# Reading the interface between a nanobody and a ChrR-like cupin

The target is a ChrR-like cupin domain-containing protein from Pseudomonadota. The site combines strand surface, loops and the chain's C-terminal tail, and the binder is a 124-residue nanobody.

Target sequence: MTKYVMKNEREFKDDSAVGHAIPRAVLYDGMGFQTSVVRMYKGQDLGMHRHDSWVQVFVLSGRLHCSIEDRECGPGDYYCVEPGDEHREIGLEDNTDILLIKALPNIQYQVEPQPV

Starting nanobody: QVQLVESGGGLVQAGDSLTLSCAASGRTSGILSMGWFRQHPGKEREFVASIFVRSGLTYYADSVKGRFTISRDDVKNMVYLQMNSLKPEDTAVYYCAAKVLLIIGGRRTYYYYWGQGTQVTVSS

Computed backbone of the complex, before any changes:
Amino acid sequence: MTKYVMKNEREFKDDSAVGHAIPRAVLYDGMGFQTSVVRMYKGQDLGMHRHDSWVQVFVLSGRLHCSIEDRECGPGDYYCVEPGDEHREIGLEDNTDILLIKALPNIQYQVEPQPV
Amino acid sequence: QVQLVESGGGLVQAGDSLTLSCAASGRTSGILSMGWFRQHPGKEREFVASIFVRSGLTYYADSVKGRFTISRDDVKNMVYLQMNSLKPEDTAVYYCAAKVLLIIGGRRTYYYYWGQGTQVTVSS
């Protein structure tokens, strides 16, 4: 299923899978994966969590920190989360947009308090 | 292997301040983050604060935000917990912890190390 979603056609809807309202615009959903744009705000902390399948992140604008390798990521930067990787993201700027690609199904679990 | 040694615990009055220290030694080059946990009598350990070595980014449990500050001396491989406005509820054994990241066979592998703990007692 090939389709276009132009930047002005993105439909952001609140997604609260991690306990915070996180605007998400789904661009593609099918063929075993989902592609979306997620918008973070400065100081938004997604909390420690993990997925049972892969996730890929590409930063479109703004900046975030990802705990996996203690890296700040800005426009053009990429990282992947392998199944079971415990990680935590925090937005470092308002209007931090990321392209998020994830395998489906992809169950997300909150992680009990652990060393970061 | 990483060794962690805490110091600075003791008996204080409510409202007092106390600084805990943690010295890391051994194979410290892979330390990703360091932090503090505490264990109240009869309860499981709970997270207190952490700091990332490279970025300096810090995290705090809600119960200590605004009262506790974590900091690091990168030259000495020391991590500190400044505890202000102490309450009887802060009474616990405080443990230093370190998370080490190694890439083994192209995969992220995480190791966790703990100190022996230092007692903090806050009397009312």
């Amino acid at each position: 299923m090939t389709k276009y979603v132009m930047k002005n056609e993105r439909e952001f809807k609140d997604d609260s899978a991690v306990g915070h309202a996180i605007p998400r615009a789904v661009l593609y959903d099918g063929m075993g994966f989902q592609t979306s744009v997620v918008r973070m705000y400065k100081g938004q902390d997604l909390g420690m969590h993990r997925h049972d399948s892969w996730v890929q992140v590409f930063v479109l604008s703004g900046r975030l920190h990802c705990s996996i390798e203690d890296r700040e990521c800005g426009p053009g930067d990429y990282y992947c989360v392998e199944p079971g990787d415990e990680h935590r993201e925090i937005g470092l700027e308002d209007n931090t947009d990321i392209l998020l690609i994830k395998a489906l199904p992809n169950i997300q679990y909150q992680v009990e308090p652990q060393p970061v | 292997q990483v060794q962690l040694v805490e110091s600075g615990g003791g008996l204080v009055q409510a409202g007092d301040s106390l600084t805990l220290s943690c010295a890391a030694s051994g194979r410290t080059s892979g330390i990703l983050s360091m932090g503090w946990f505490r264990q109240h009598p009869g309860k499981e350990r709970e997270f207190v604060a952490s700091i990332f070595v490279r970025s300096g980014l810090t995290y705090y449990a809600d119960s200590v935000k605004g009262r506790f500050t974590i900091s690091r001396d990168d030259v000495k491989n020391m991590v500190y917990l400044q505890m202000n406005s102490l309450k009887p509820e802060d009474t616990a054994v405080y443990y230093c912890a370190a998370k080490v990241l190694l890439i083994i066979g192209g995969r992220r592998t995480y190791y966790y190390y703990w100190g022996q703990g230092t007692q903090v007692t806050v009397s009312s």

Numbering runs sequentially along each chain, without an antibody scheme. Initially, the binder's CDR2 sits on target His65, Ser67 and Asp70, while CDR3 reaches target Ile68, Glu69, Asp85 and Val116. Every structure and outcome here comes from computation, with nothing measured in an assay.

## 1. S55T and Y112R

Binder Ser55, in CDR2, hydrogen-bonds to target Asp70, while Tyr112, in CDR3, has no steady partner. For binding, this pair is predicted to be strongly detrimental, so the starting design remains the current lead. No reliable pose emerges. Threonine keeps the hydroxyl and position 112 has no contact to lose, so the contacts don't explain this.

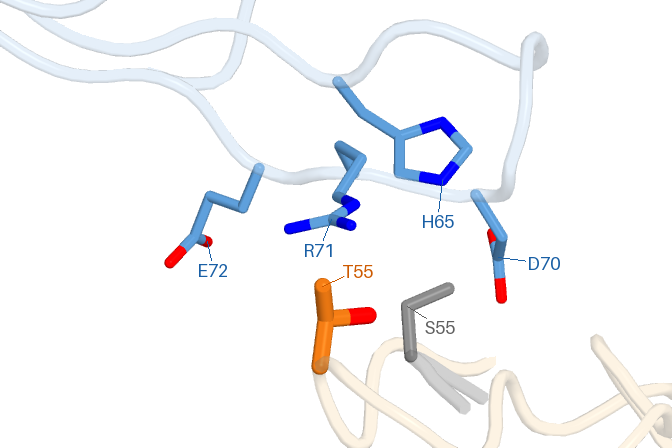
S55T near target His65 and Asp70, with the old side chain gray, the new one orange and target residues blue. Only one of the repeated predictions is pictured each time, with dashes for its possible hydrogen bonds; a bond that most other predictions lack is treated as absent in the text.

## 2. S33E and F52Q

In CDR1, Ser33 grazes target Val116; in CDR2, Phe52 rests on target His65, Ser67 and Asp70. This variant is predicted to bind far more loosely and is dropped. It has no dependable pose. Glutamine may be a poor substitute for a broad ring, though the added acid could also matter.

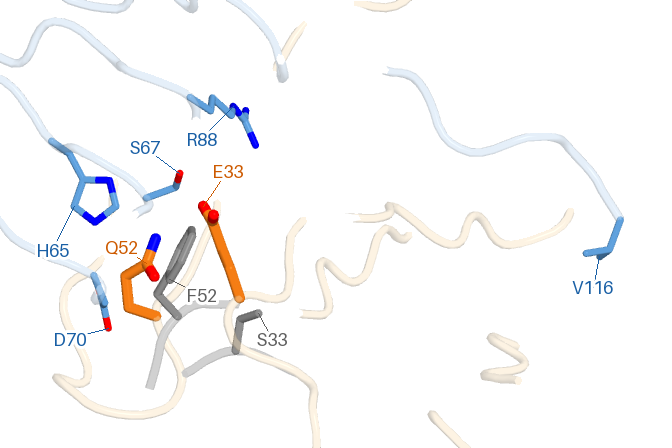
F52Q and S33E with target His65, Ser67, Asp70 and Val116.

## 3. S55T, L57V and Y112R

The first pair returns with a swap at Leu57, a CDR2 residue lying against target His65. Edited this way, the binder is expected to bind more strongly, and all three swaps enter the current lead.

The pose shifts. Thr55 keeps its hydrogen bonds and adds packing on target Asp70 and Arg71, Val57 touches target His65, Glu72 and Leu92, and Arg112 has no steady partner. Binder Tyr59 trades target Arg88 for a hydrogen bond to His65. Only L57V separates this from variant 1, so it makes the difference in this background, perhaps because a shorter side chain lets CDR2 settle differently.

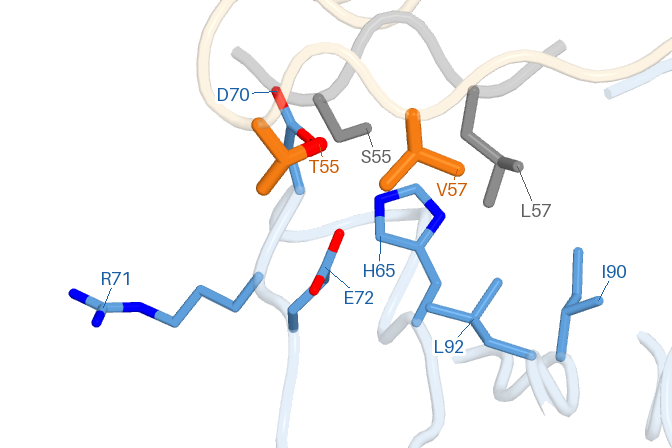
S55T and L57V among target His65, Asp70, Arg71, Glu72 and Leu92.

## 4. L32S, F52L and Y111H

Leu32, in CDR1, contacts target Asp70, and Phe52 now also reaches target Val116. Tyr111, in CDR3, lies on target Pro115 and Val116, hydrogen-bonding to the latter's backbone. The computed effect on binding is severely detrimental, and the lead stands. The model cannot place the variant with confidence. All three side chains shrink, so lost packing is plausible.

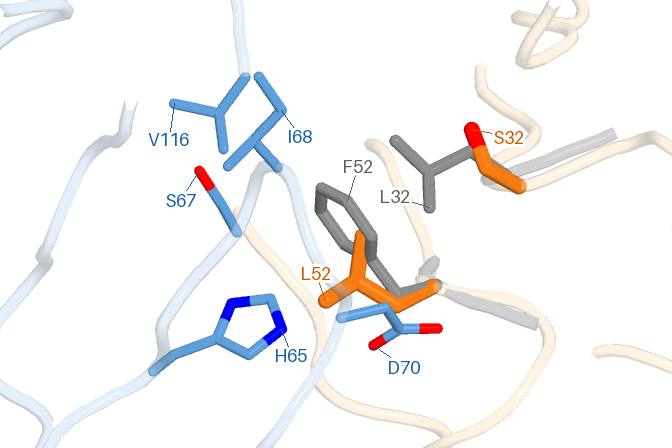
F52L and L32S overlaid on the lead's pose, near target His65, Ser67 and Asp70.

## 5. T55N, L101M and R108N

Thr55 hydrogen-bonds to target Asp70. In CDR3, Leu101 touches target Ile68 and Arg108 forms a salt bridge with target Glu86. This sequence is modelled as binding much more loosely and is discarded. Its placement is uncertain. Asparagine cannot make that salt bridge and lacks threonine's methyl group, and either loss could contribute.

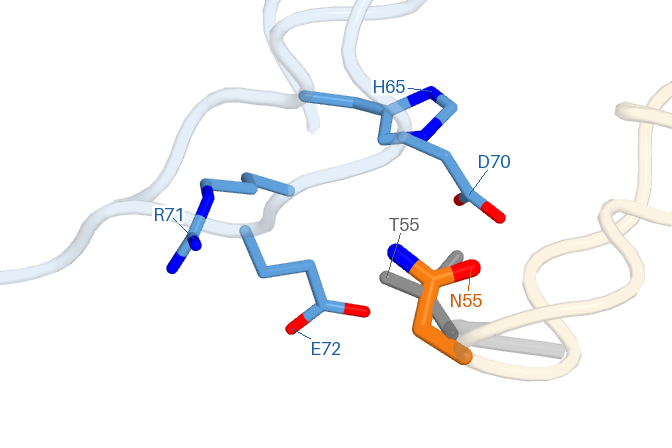
T55N overlaid on the lead's pose, beside target Asp70 and Arg71.

## 6. V57R and Y59M

Val57 meets target His65, Glu72 and Leu92. Its CDR2 neighbor Tyr59 hydrogen-bonds to target His65 and also covers Ile90 and Val116. With these swaps, the binder is predicted to bind far less strongly, so neither is kept. No trustworthy complex results. Arginine may crowd a spot that suits valine, and methionine offers neither ring nor hydroxyl.

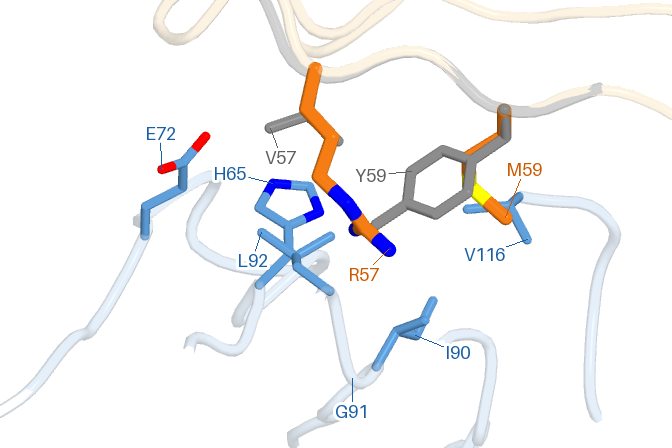
V57R and Y59M overlaid on the lead's pose, with target His65, Glu72, Ile90 and Leu92.

## 7. S50H, Y59W and Y110L

Ser50, in CDR2, hydrogen-bonds to the backbone of target Val116, Tyr59 sits on target His65, and CDR3's Tyr110 just brushes target Gln114. The trio is predicted to be highly detrimental to binding and is set aside. The pose is unresolved. Two larger rings may overfill the space beside the target's tail.

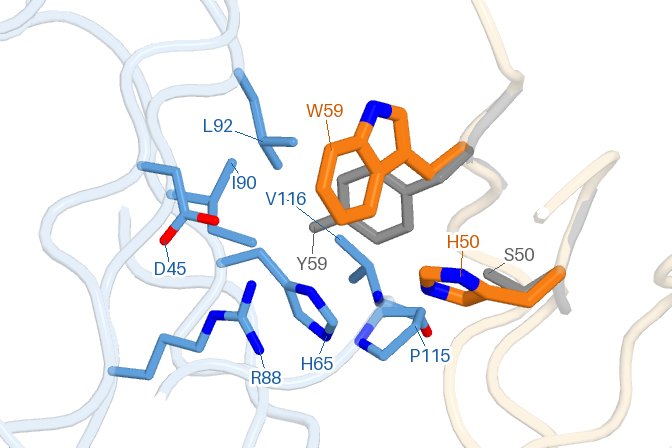
Y59W and S50H overlaid on the lead's pose, near target His65, Ile90 and Val116.

## 8. F52Y and R108E

Phe52 lies against target His65, Ser67, Asp70 and Val116, and Arg108 pairs with target Glu86. This variant is expected to bind more loosely, leaving the lead unchanged.

In a shifted pose, Tyr52 keeps those contacts except Val116, while Glu108 finds no steady partner. Framework Phe37 and Phe47 of the binder lose contact with target Pro115. Reversing a charge beside an acidic patch is a likely cost, but the added hydroxyl may share the blame.

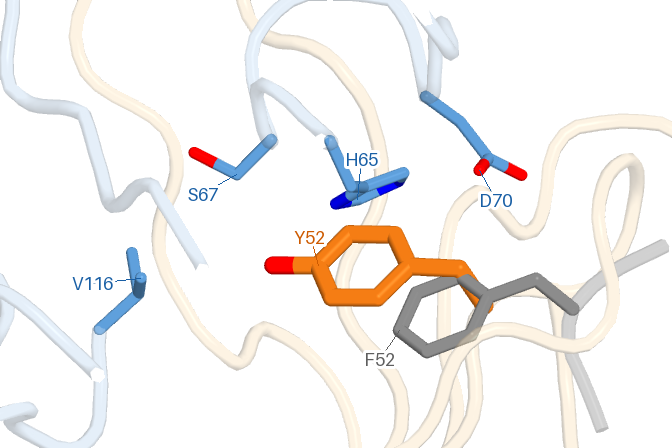
F52Y against target His65, Ser67, Asp70 and Val116.

## 9. F52E, Y110R and Y111L

Phe52 packs beside target Asp70, Tyr110 skims target Gln114, and Tyr111 holds target Pro115 and Val116. So edited, the binder should bind much less strongly according to the model, and the variant is dropped. No convincing arrangement appears. Three rings go at once, and Glu52 could repel target Asp70.

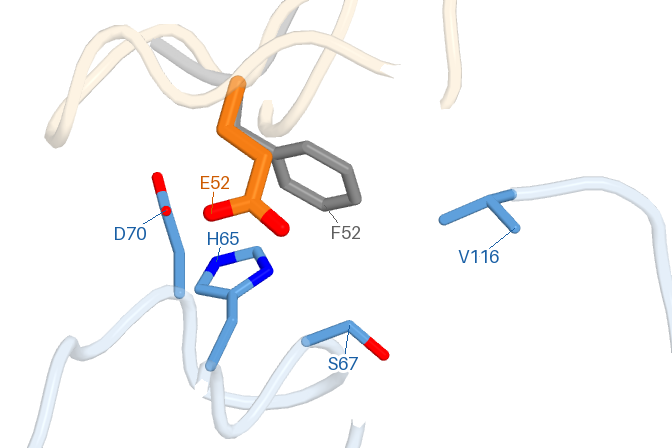
F52E overlaid on the lead's pose, with target His65, Ser67 and Asp70.

## 10. Y59F and R107P

Tyr59 hydrogen-bonds to target His65. Arg107, in CDR3, rests on target Ile68 and forms salt bridges with Glu69 and Asp85. For predicted binding, the pair is very detrimental and is not retained. The docking is unreliable. Both swaps remove polar links, and proline might also distort the loop.

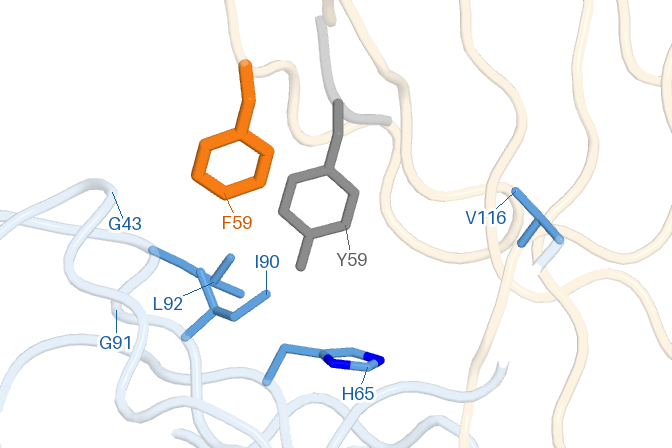
Y59F near target His65, Ile90 and Leu92.

## 11. L32V, F52Q and Y111L

Leu32 and Phe52 both touch target Asp70, while Tyr111 contacts the target's tail. The resulting sequence is computed to bind far more loosely, so the lead stays. No firm pose is found. As in variant 4, reduced packing at these three positions is a reasonable guess.

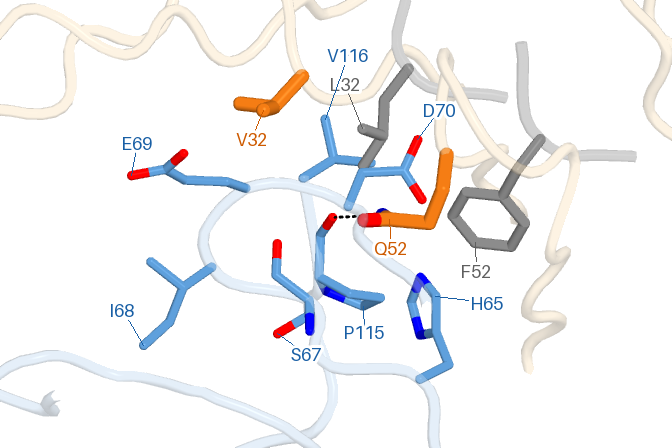
F52Q and L32V with target His65, Ser67, Glu69 and Asp70.

## 12. K99R, R108H and Y110F

Lys99, in CDR3, hydrogen-bonds to the backbone of target Pro115 and sits near the like-charged target Arg88. Arg108 pairs with target Glu86, and Tyr110 grazes target Gln114. This binder is predicted to bind far less strongly and is discarded. Its position is poorly defined. Mostly neutral histidine is probably a weak salt-bridge partner, and Arg99 adds bulk near a positive charge.

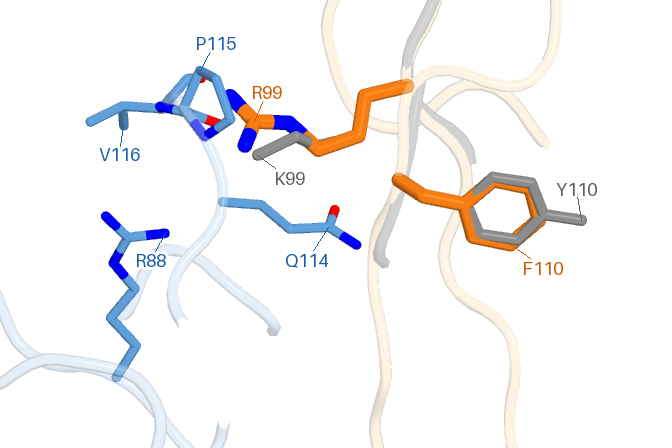
K99R and Y110F overlaid on the lead's pose, near target Arg88, Gln114 and Pro115.

## 13. Y59F, L101I and R108G

These binder residues contact target His65, Ile68 and Glu86, respectively. The modelled effect on binding is sharply detrimental, and nothing carries forward. Again the pose is uncertain. Y59F recurs from variant 10, suggesting the hydroxyl matters, but both variants also remove a salt-bridging arginine.

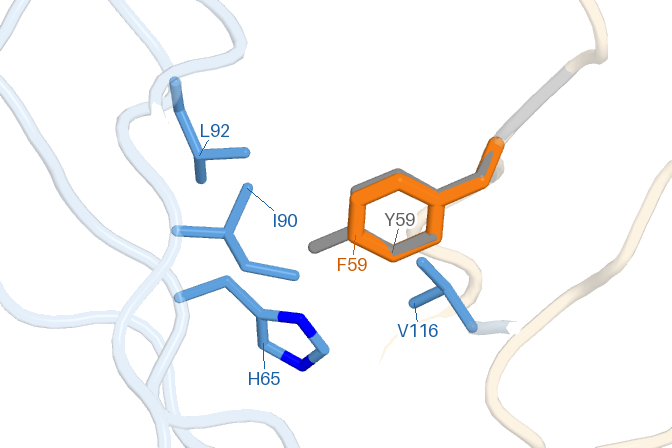
Y59F overlaid on the lead's pose, beside target His65 and Ile90.

## 14. S50D, Y59L and L101R

Ser50 hydrogen-bonds to target Val116, Tyr59 to target His65, and Leu101 leans on target Ile68. This sequence is expected to bind much more loosely and is set aside. It yields no credible pose. Aspartate cannot donate serine's hydrogen bond, and leucine cannot replace tyrosine's, which may account for the drop.

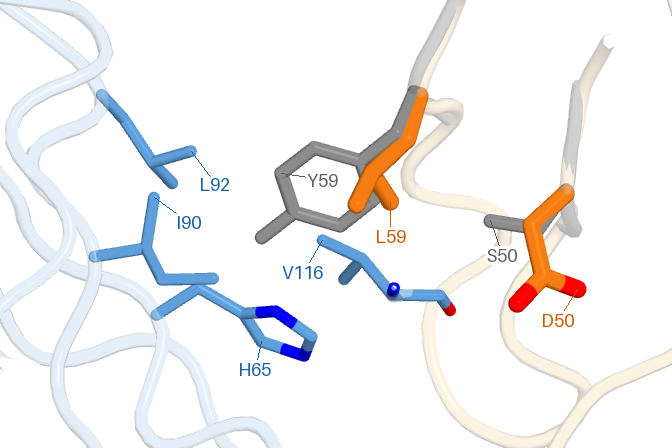
Y59L and S50D overlaid on the lead's pose, with target His65, Ile90 and Val116.

## 15. T55I and R107Y

Thr55 hydrogen-bonds to target Asp70, and Arg107 bridges target Glu69 and Asp85. With these swaps, predicted binding is far weaker, so the lead holds. The model settles on no clear complex. Losing a hydroxyl and a positive charge plausibly leaves these acids without good partners.

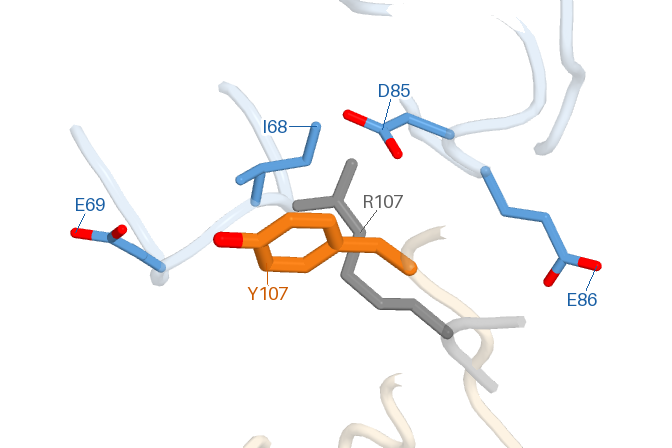
R107Y beside target Ile68, Glu69, Asp85 and Glu86.

## 16. V53S and T109R

Val53, in CDR2, only skims target Asp70. Thr109, in CDR3, touches target Ile68 and makes a backbone hydrogen bond with Gln114. For binding, this pair is predicted to be beneficial, and it joins the current lead.

As the pose shifts, Ser53 gains a backbone hydrogen bond to target Asp70, while Arg109 has no steady contact. Binder Thr55 adds a hydrogen bond to target His65, although Ser50 and Lys99 lose theirs to the tail. Better seating of CDR2 may outweigh those losses, but neither swap is tested alone.

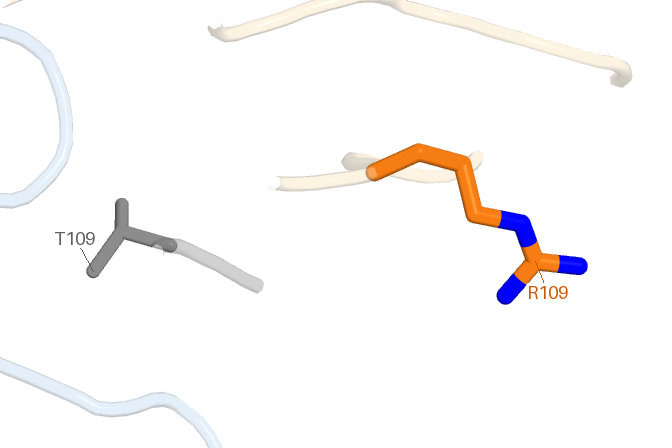
T109R, with the earlier binder overlaid on the new pose and no target residue close enough to draw.

## What this target wants

Variant 16 is the best design overall, carrying V53S, S55T, L57V, T109R and Y112R. Its predicted binding is far better than the starting design's, and the modelled interface is moderately confident.

Final nanobody: QVQLVESGGGLVQAGDSLTLSCAASGRTSGILSMGWFRQHPGKEREFVASIFSRTGVTYYADSVKGRFTISRDDVKNMVYLQMNSLKPEDTAVYYCAAKVLLIIGGRRRYYRYWGQGTQVTVSS

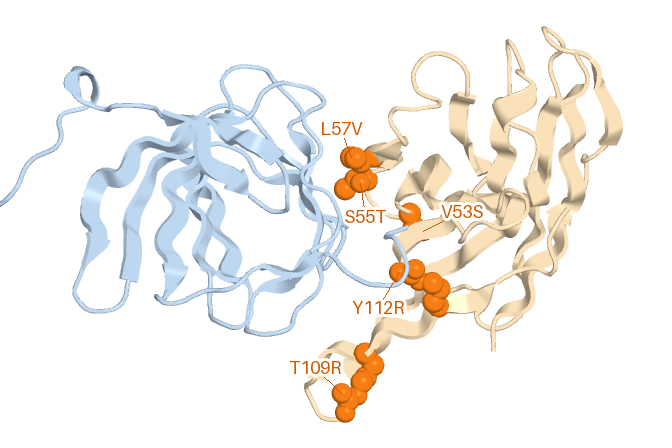
The final complex, with the target pale blue, the binder pale orange and side chains that differ from the start as orange spheres.

The predictions favor a CDR2 fitted closely around target His65 and Asp70. That means phenylalanine at binder position 52 for packing, small hydroxyl-bearing residues at 53 and 55, compact valine at 57, and tyrosine at 59 to hydrogen-bond with target His65 and cover Arg88 and Ile90.

They also favor a CDR3 arginine facing target Glu69 and Asp85, a role filled by Arg107 or Arg108 depending on the pose. In the final model, binder Leu32 and Leu101 pack on target Glu69, and framework Phe37 and Phe47 support the target's tail.

The predictions argue against replacing binder Phe52 or Tyr59, removing the arginines at 107 and 108, or placing acids near the target's own. Because every variant combines swaps, these are patterns across designs, and the cost of any one such change remains uncertain.